# Refining a nanobody against a VapC toxin

The target is a VapC family ribonuclease toxin from a Brevibacterium toxin-antitoxin system.

Target sequence: MKTDELELPDANVLIALFHRGHVHHESAAAWFNEVRRFATTPFTESAFLRLAMNPKIAGTAVGMADARRSLGSLRADSRWAFLEDDSSLVEPTVDLRGLGGYRQVTDYHLLNLIAGHDGWLATFDRKIAASLSQADRSLVRLLE

Starting nanobody sequence: EVQLVESGGGLVQAGGSLRLSCVASGISSRNNILAWYRQPPGNERDWVATITRGSTSYADSVKGRFTVSRDNAKNTLYLQMNSLEPEDTATYYCWDAISRIWGQGTLVTVSS

All structures and binding effects here are computed, and confirming them would take experiments.

## 1. T52V+I98V

T52V+I98V is predicted to destabilize the complex greatly compared with the starting design, which remains the template. In CDR2, Val52 still touches the target's Phe32 and Asp77 but lacks the hydroxyl through which Thr52 hydrogen-bonds to Asp77, a plausible cause of the drop. In CDR3, Val98 keeps isoleucine's contacts with target Phe18 and Arg20. Binder Asn31 also loses its backbone hydrogen bond to that arginine.

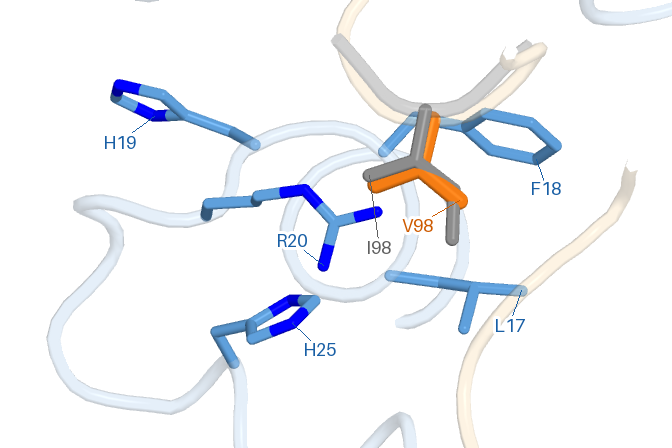
I98V near target Phe18 and Arg20, with the old side chain gray, the new one orange and target residues blue. Throughout, dashed lines are the polar contacts of just the one model drawn; some don't hold up in repeat predictions, and the text doesn't count them.

## 2. I33V+A97E

I33V+A97E scores far below the template. In the template, CDR1's Ile33 rests against target Phe18, Phe32 and Ser73, and the backbone of CDR3's Ala97 hydrogen-bonds to target Ser70. The model cannot place the altered nanobody reliably, so there are no new contacts to show which replacement is responsible.

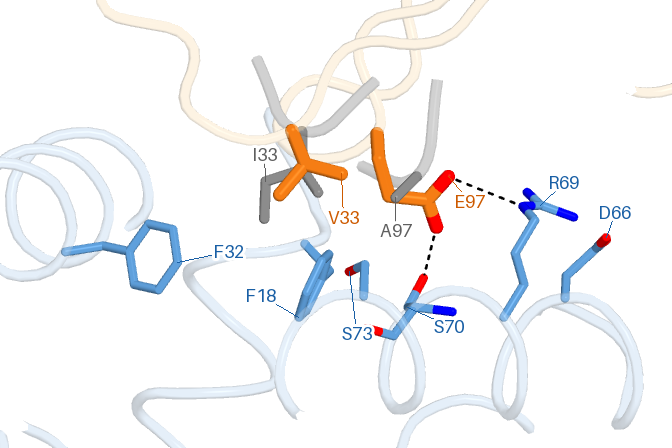
I33V+A97E amid target Phe18, Phe32, Asp66, Ser70 and Ser73.

## 3. I98V

I98V alone is expected to leave affinity about unchanged, and the template keeps Ile98. Valine is one carbon smaller but still reaches target Phe18 and Arg20. This tolerance points to T52V as the likely source of the loss in design 1.

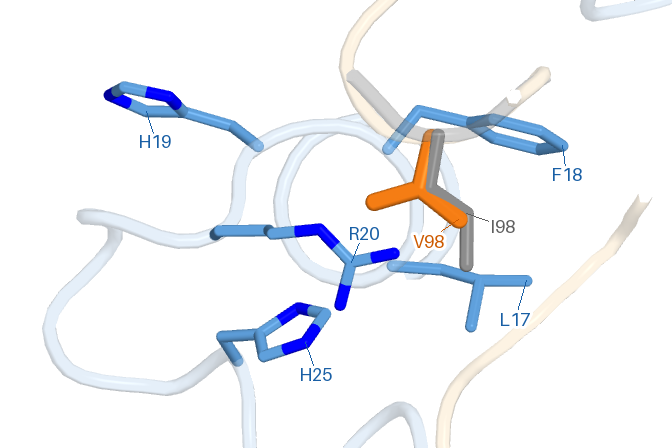
I98V beside target Leu17, Phe18, Arg20 and His25.

## 4. R53K+I98L

R53K+I98L is predicted to weaken binding and is set aside. Where CDR2's Arg53 leans on target Asn33, Lys53 hydrogen-bonds to its backbone. Leu98 keeps target Phe18 but exchanges Arg20 for Leu17. Although contacts appear elsewhere, CDR1 loses those that Ile27 and Asn31 make with target Arg20, and that Arg30 makes with target Asn33. This loosening may outweigh the gains.

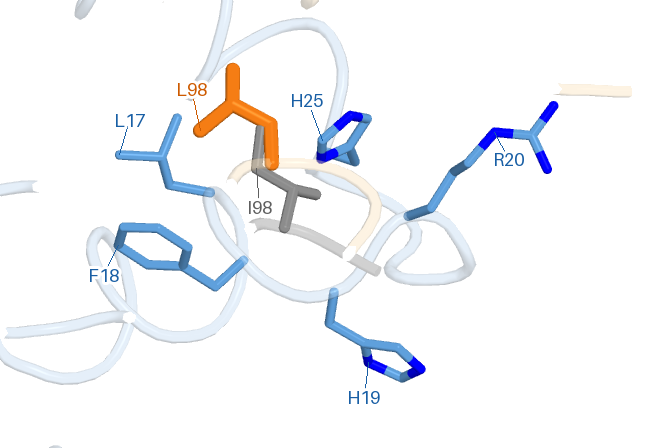
I98L next to target Leu17, Phe18 and Arg20.

## 5. N31Q+I98M

With N31Q+I98M, the design scores about level with the template, which stays in place. Gln31 still touches target Ala29 but loses the backbone hydrogen bond to Arg20. Met98 shifts from target Phe18 and Arg20 to Leu17 and His25. Elsewhere, binder Asn32 gains a hydrogen bond to target Arg20 while binder Ser99 loses its own. The gains and losses appear to cancel.

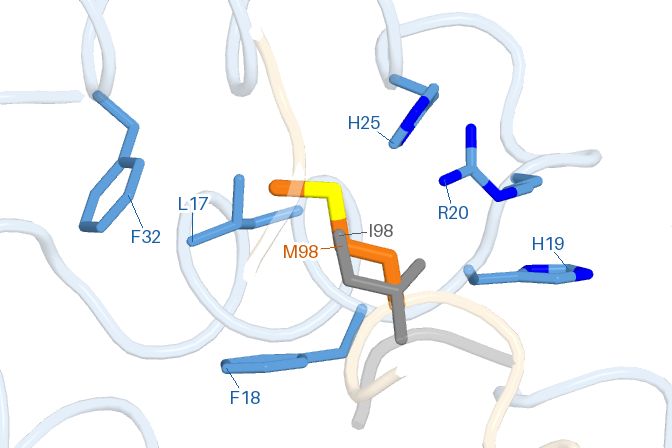
I98M among target Leu17, Phe18, Arg20 and His25.

## 6. T52L+A97I

The T52L+A97I design is much less likely to bind, by the model. Leucine cannot reproduce Thr52's hydrogen bond to target Asp77, and isoleucine adds bulk where Ala97's backbone meets target Ser70. Either could matter, but the predicted complex is too uncertain to settle it.

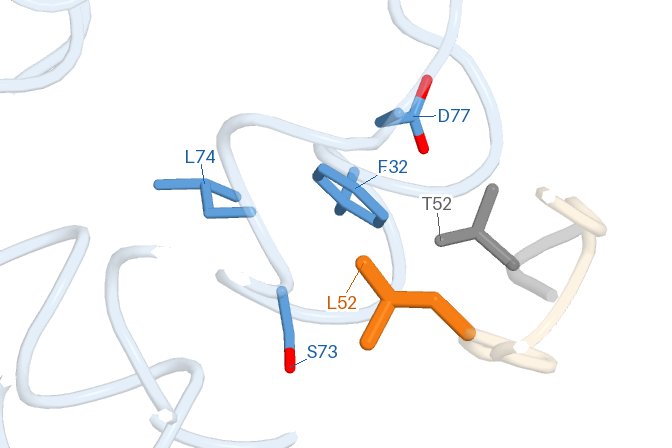
T52L near target Phe32, Ser73 and Asp77.

## 7. D96Q

D96Q is expected to reduce affinity sharply. CDR3's Asp96 forms a salt bridge with target Arg20, which neutral glutamine cannot do. No dependable binding geometry emerges, but as this is the only replacement, the negative charge probably matters.

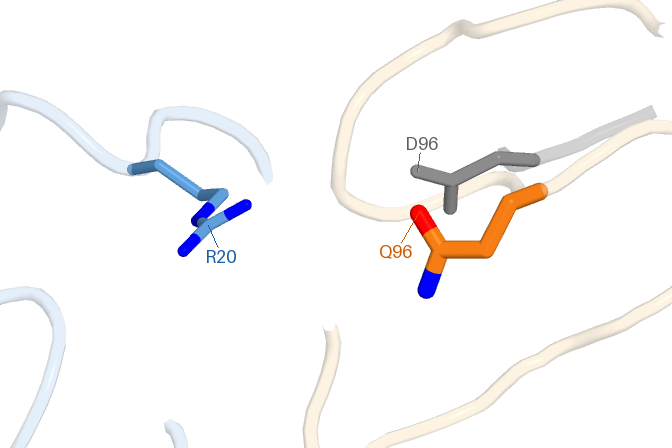
D96Q beside target Arg20.

## 8. S57N+R100K

S57N+R100K scores below the template, still the starting design. CDR2's Asn57 preserves serine's contact with target Ala76, including the hydrogen bond to its backbone. CDR3's Lys100 still bonds to the backbone of target Phe18 and touches Asp66, but gives up arginine's contact with Val62 and hydrogen bond to Ser70. Binder Asn31 also loses its bond to target Arg20. These losses may explain the decline, though neither replacement is tested alone.

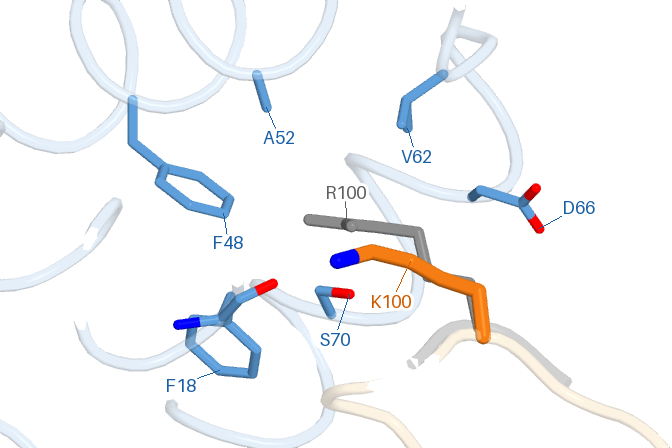
R100K with target Phe18, Val62, Asp66 and Ser70.

## 9. R30D+G54R

R30D+G54R is predicted to strengthen binding, and this design becomes the template. Asp30 loses the backbone hydrogen bond that Arg30 makes to target Asn33. In CDR2, Gly54 has no lasting contact, whereas Arg54 hydrogen-bonds to the backbones of target Asn33 and Glu34, forms a salt bridge with Glu34 and lies against Arg79. The added reach plausibly outweighs repulsion from the target's nearby Arg36 and Arg79, although R30D may contribute too.

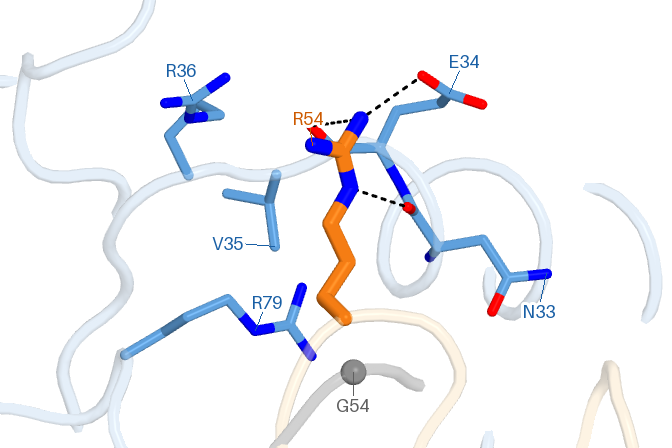
G54R alongside target Asn33, Glu34, Arg36 and Arg79.

## 10. N31H+I33V

Adding N31H+I33V is predicted to destabilize the complex severely. His31 retains the hydrogen bond that Asn31 now makes to target Asn33, adds another to Glu26 and touches Ala29. The shorter Val33 keeps target Phe32 but loses Phe18, and binder Asn32 no longer bonds to target Arg20. Both designs containing I33V fare poorly, suggesting that isoleucine's fuller hydrophobic contact matters, though neither isolates it.

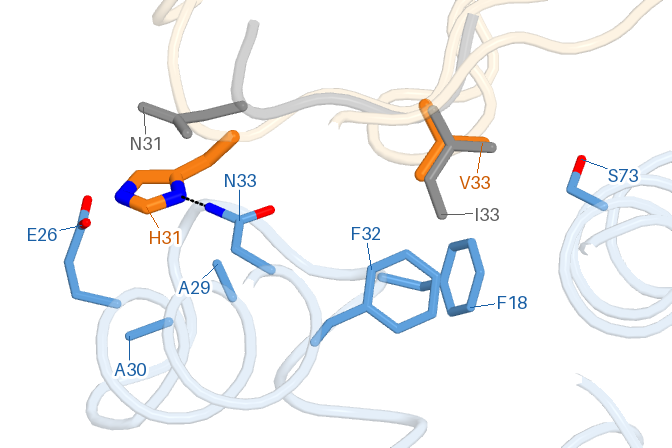
N31H+I33V near target Phe18, Glu26, Phe32 and Asn33.

## 11. S55R

By the model, S55R makes the nanobody far less likely to bind. CDR2's Ser55 hydrogen-bonds to target Asp77, while Arg55 instead lies against target Arg79. The neighboring binder Arg54 also loses its close fit against target Glu34. Trading a hydrogen bond for an encounter between positive charges probably accounts for the penalty.

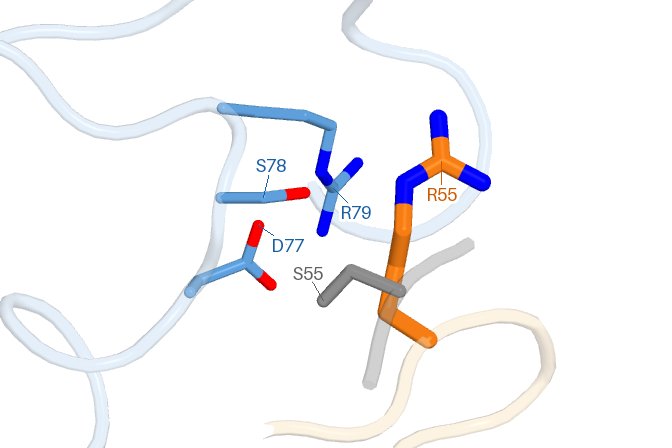
S55R beside target Asp77, Ser78 and Arg79.

## 12. N32F+R100I

N32F+R100I is expected to enhance affinity, and both replacements join the template. Phe32 drops Asn32's hydrogen bond to target Arg20 and finds no consistent partner. Ile100 keeps arginine's contacts with target Val62 and Asp66 but cannot bond to the Phe18 backbone. Elsewhere, binder Asn31 and Trp95 gain contacts with target Ala29 and Ser70, respectively, and binder Arg54 bonds to the backbone of target Val35. The replaced residues' own contacts do not explain the improvement, which may come from the loops settling differently.

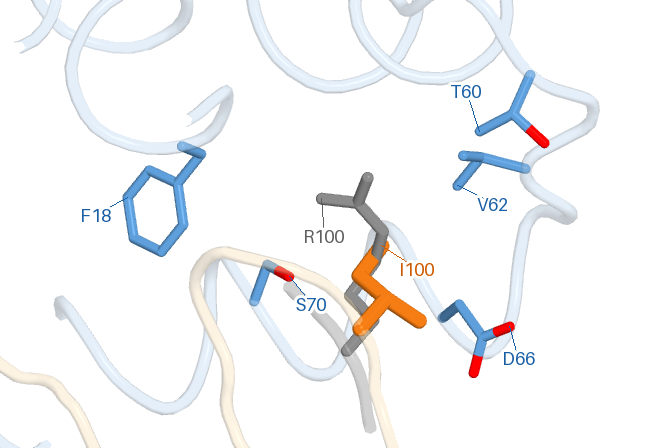
R100I among target Phe18, Val62 and Asp66.

## 13. A35D

A35D is predicted to stabilize the complex and is carried forward. Ala35, at the end of CDR1, does not steadily engage the target, but Asp35 hydrogen-bonds to target Ser73. Binder Ile33 and Thr50 also close against that serine, and Thr50 regains target Ala76. A carboxylate is a good acceptor for a serine hydroxyl, and the bond may help seat this target helix.

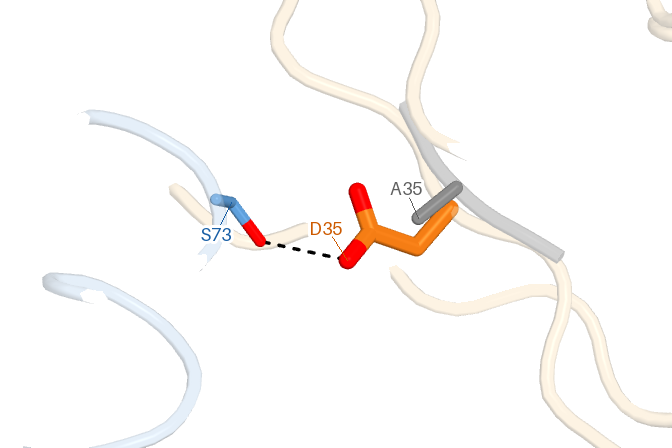
A35D next to target Ser73.

## 14. R54F+S99R

R54F+S99R is predicted to weaken binding substantially. Phe54 touches target Asn33 and Arg79 but cannot make Arg54's hydrogen bonds to the target backbone at Asn33 and Val35. In CDR3, Arg99 replaces serine's hydrogen bond to target Arg20 with a contact between like charges, and binder Ile27 and Asn31 lose hold of that arginine. Either replacement could be costly.

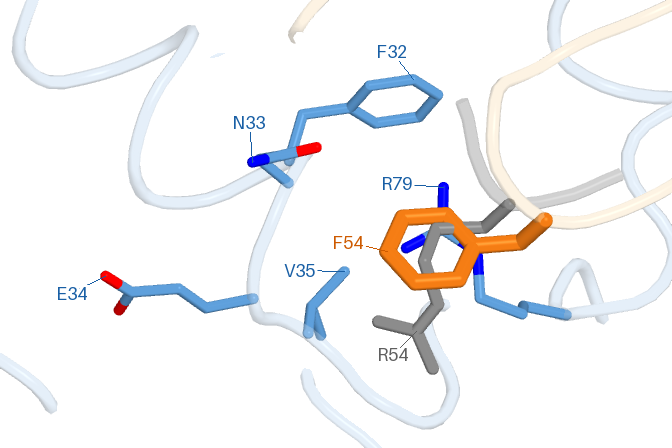
R54F near target Asn33, Val35 and Arg79.

## 15. D30S+S57E

The D30S+S57E design scores below the template and is not kept. Ser30 retains the backbone hydrogen bond to target Asn33 that Asp30 makes in this template. Glu57 trades serine's bond to the target's Ala76 backbone for bonds to Ser78, and also touches Asp77. Meanwhile, binder Ile33 and Thr50 lose contact with target Ser73. The longer side chain may disturb the fit along this helix, though its effect is not isolated.

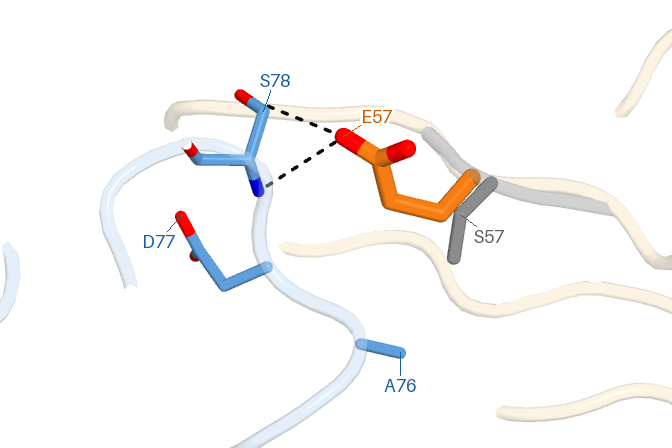
S57E alongside target Ala76, Asp77 and Ser78.

## What the predictions favor

The best design is design 13, which carries R30D+N32F+A35D+G54R+R100I and scores far above the starting nanobody, with a confidently modelled interface.

Final sequence: EVQLVESGGGLVQAGGSLRLSCVASGISSDNFILDWYRQPPGNERDWVATITRRSTSYADSVKGRFTVSRDNAKNTLYLQMNSLEPEDTATYYCWDAISIIWGQGTLVTVSS

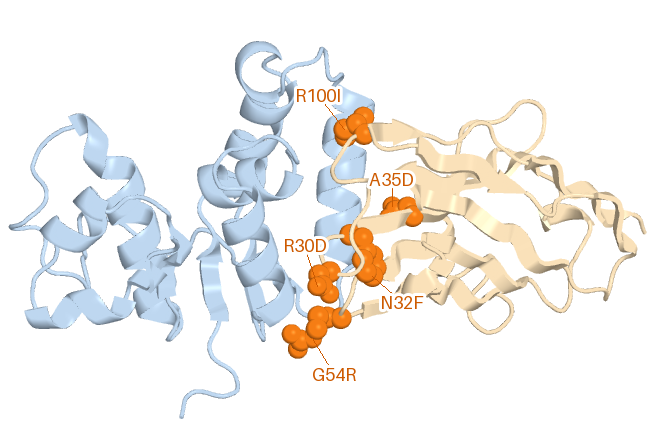
The final complex, with the target pale blue, the binder pale orange and side chains that differ from the start as orange spheres.

Around target Arg20, the predictions favor an acidic binder residue at 96 and probably a small polar one at 99. The target's Phe18 and Phe32 suit hydrophobic partners, with isoleucine apparently preferred at binder position 33 and either isoleucine or valine accepted at 98. The binder's aromatic Tyr37, Trp95 and Trp102 lie against target Arg69, though alternatives are untested.

Along the target stretch from Ser73 to Ser78, the model prefers short hydrogen-bonding side chains: the binder's Asp35, Thr52, Ser55 and Ser57. Binder position 54 appears to suit a long donor such as arginine that can reach the target backbone. Like the binder's Asp30, Phe32 and Ile100, however, it is supported only as part of a pair.

The predictions argue against neutralizing binder Asp96, removing the hydroxyl of Thr52 or placing arginine at 55. Less certainly, they also disfavor shortening binder Ile33 or putting arginine at 99, where it faces the target's own positive charge.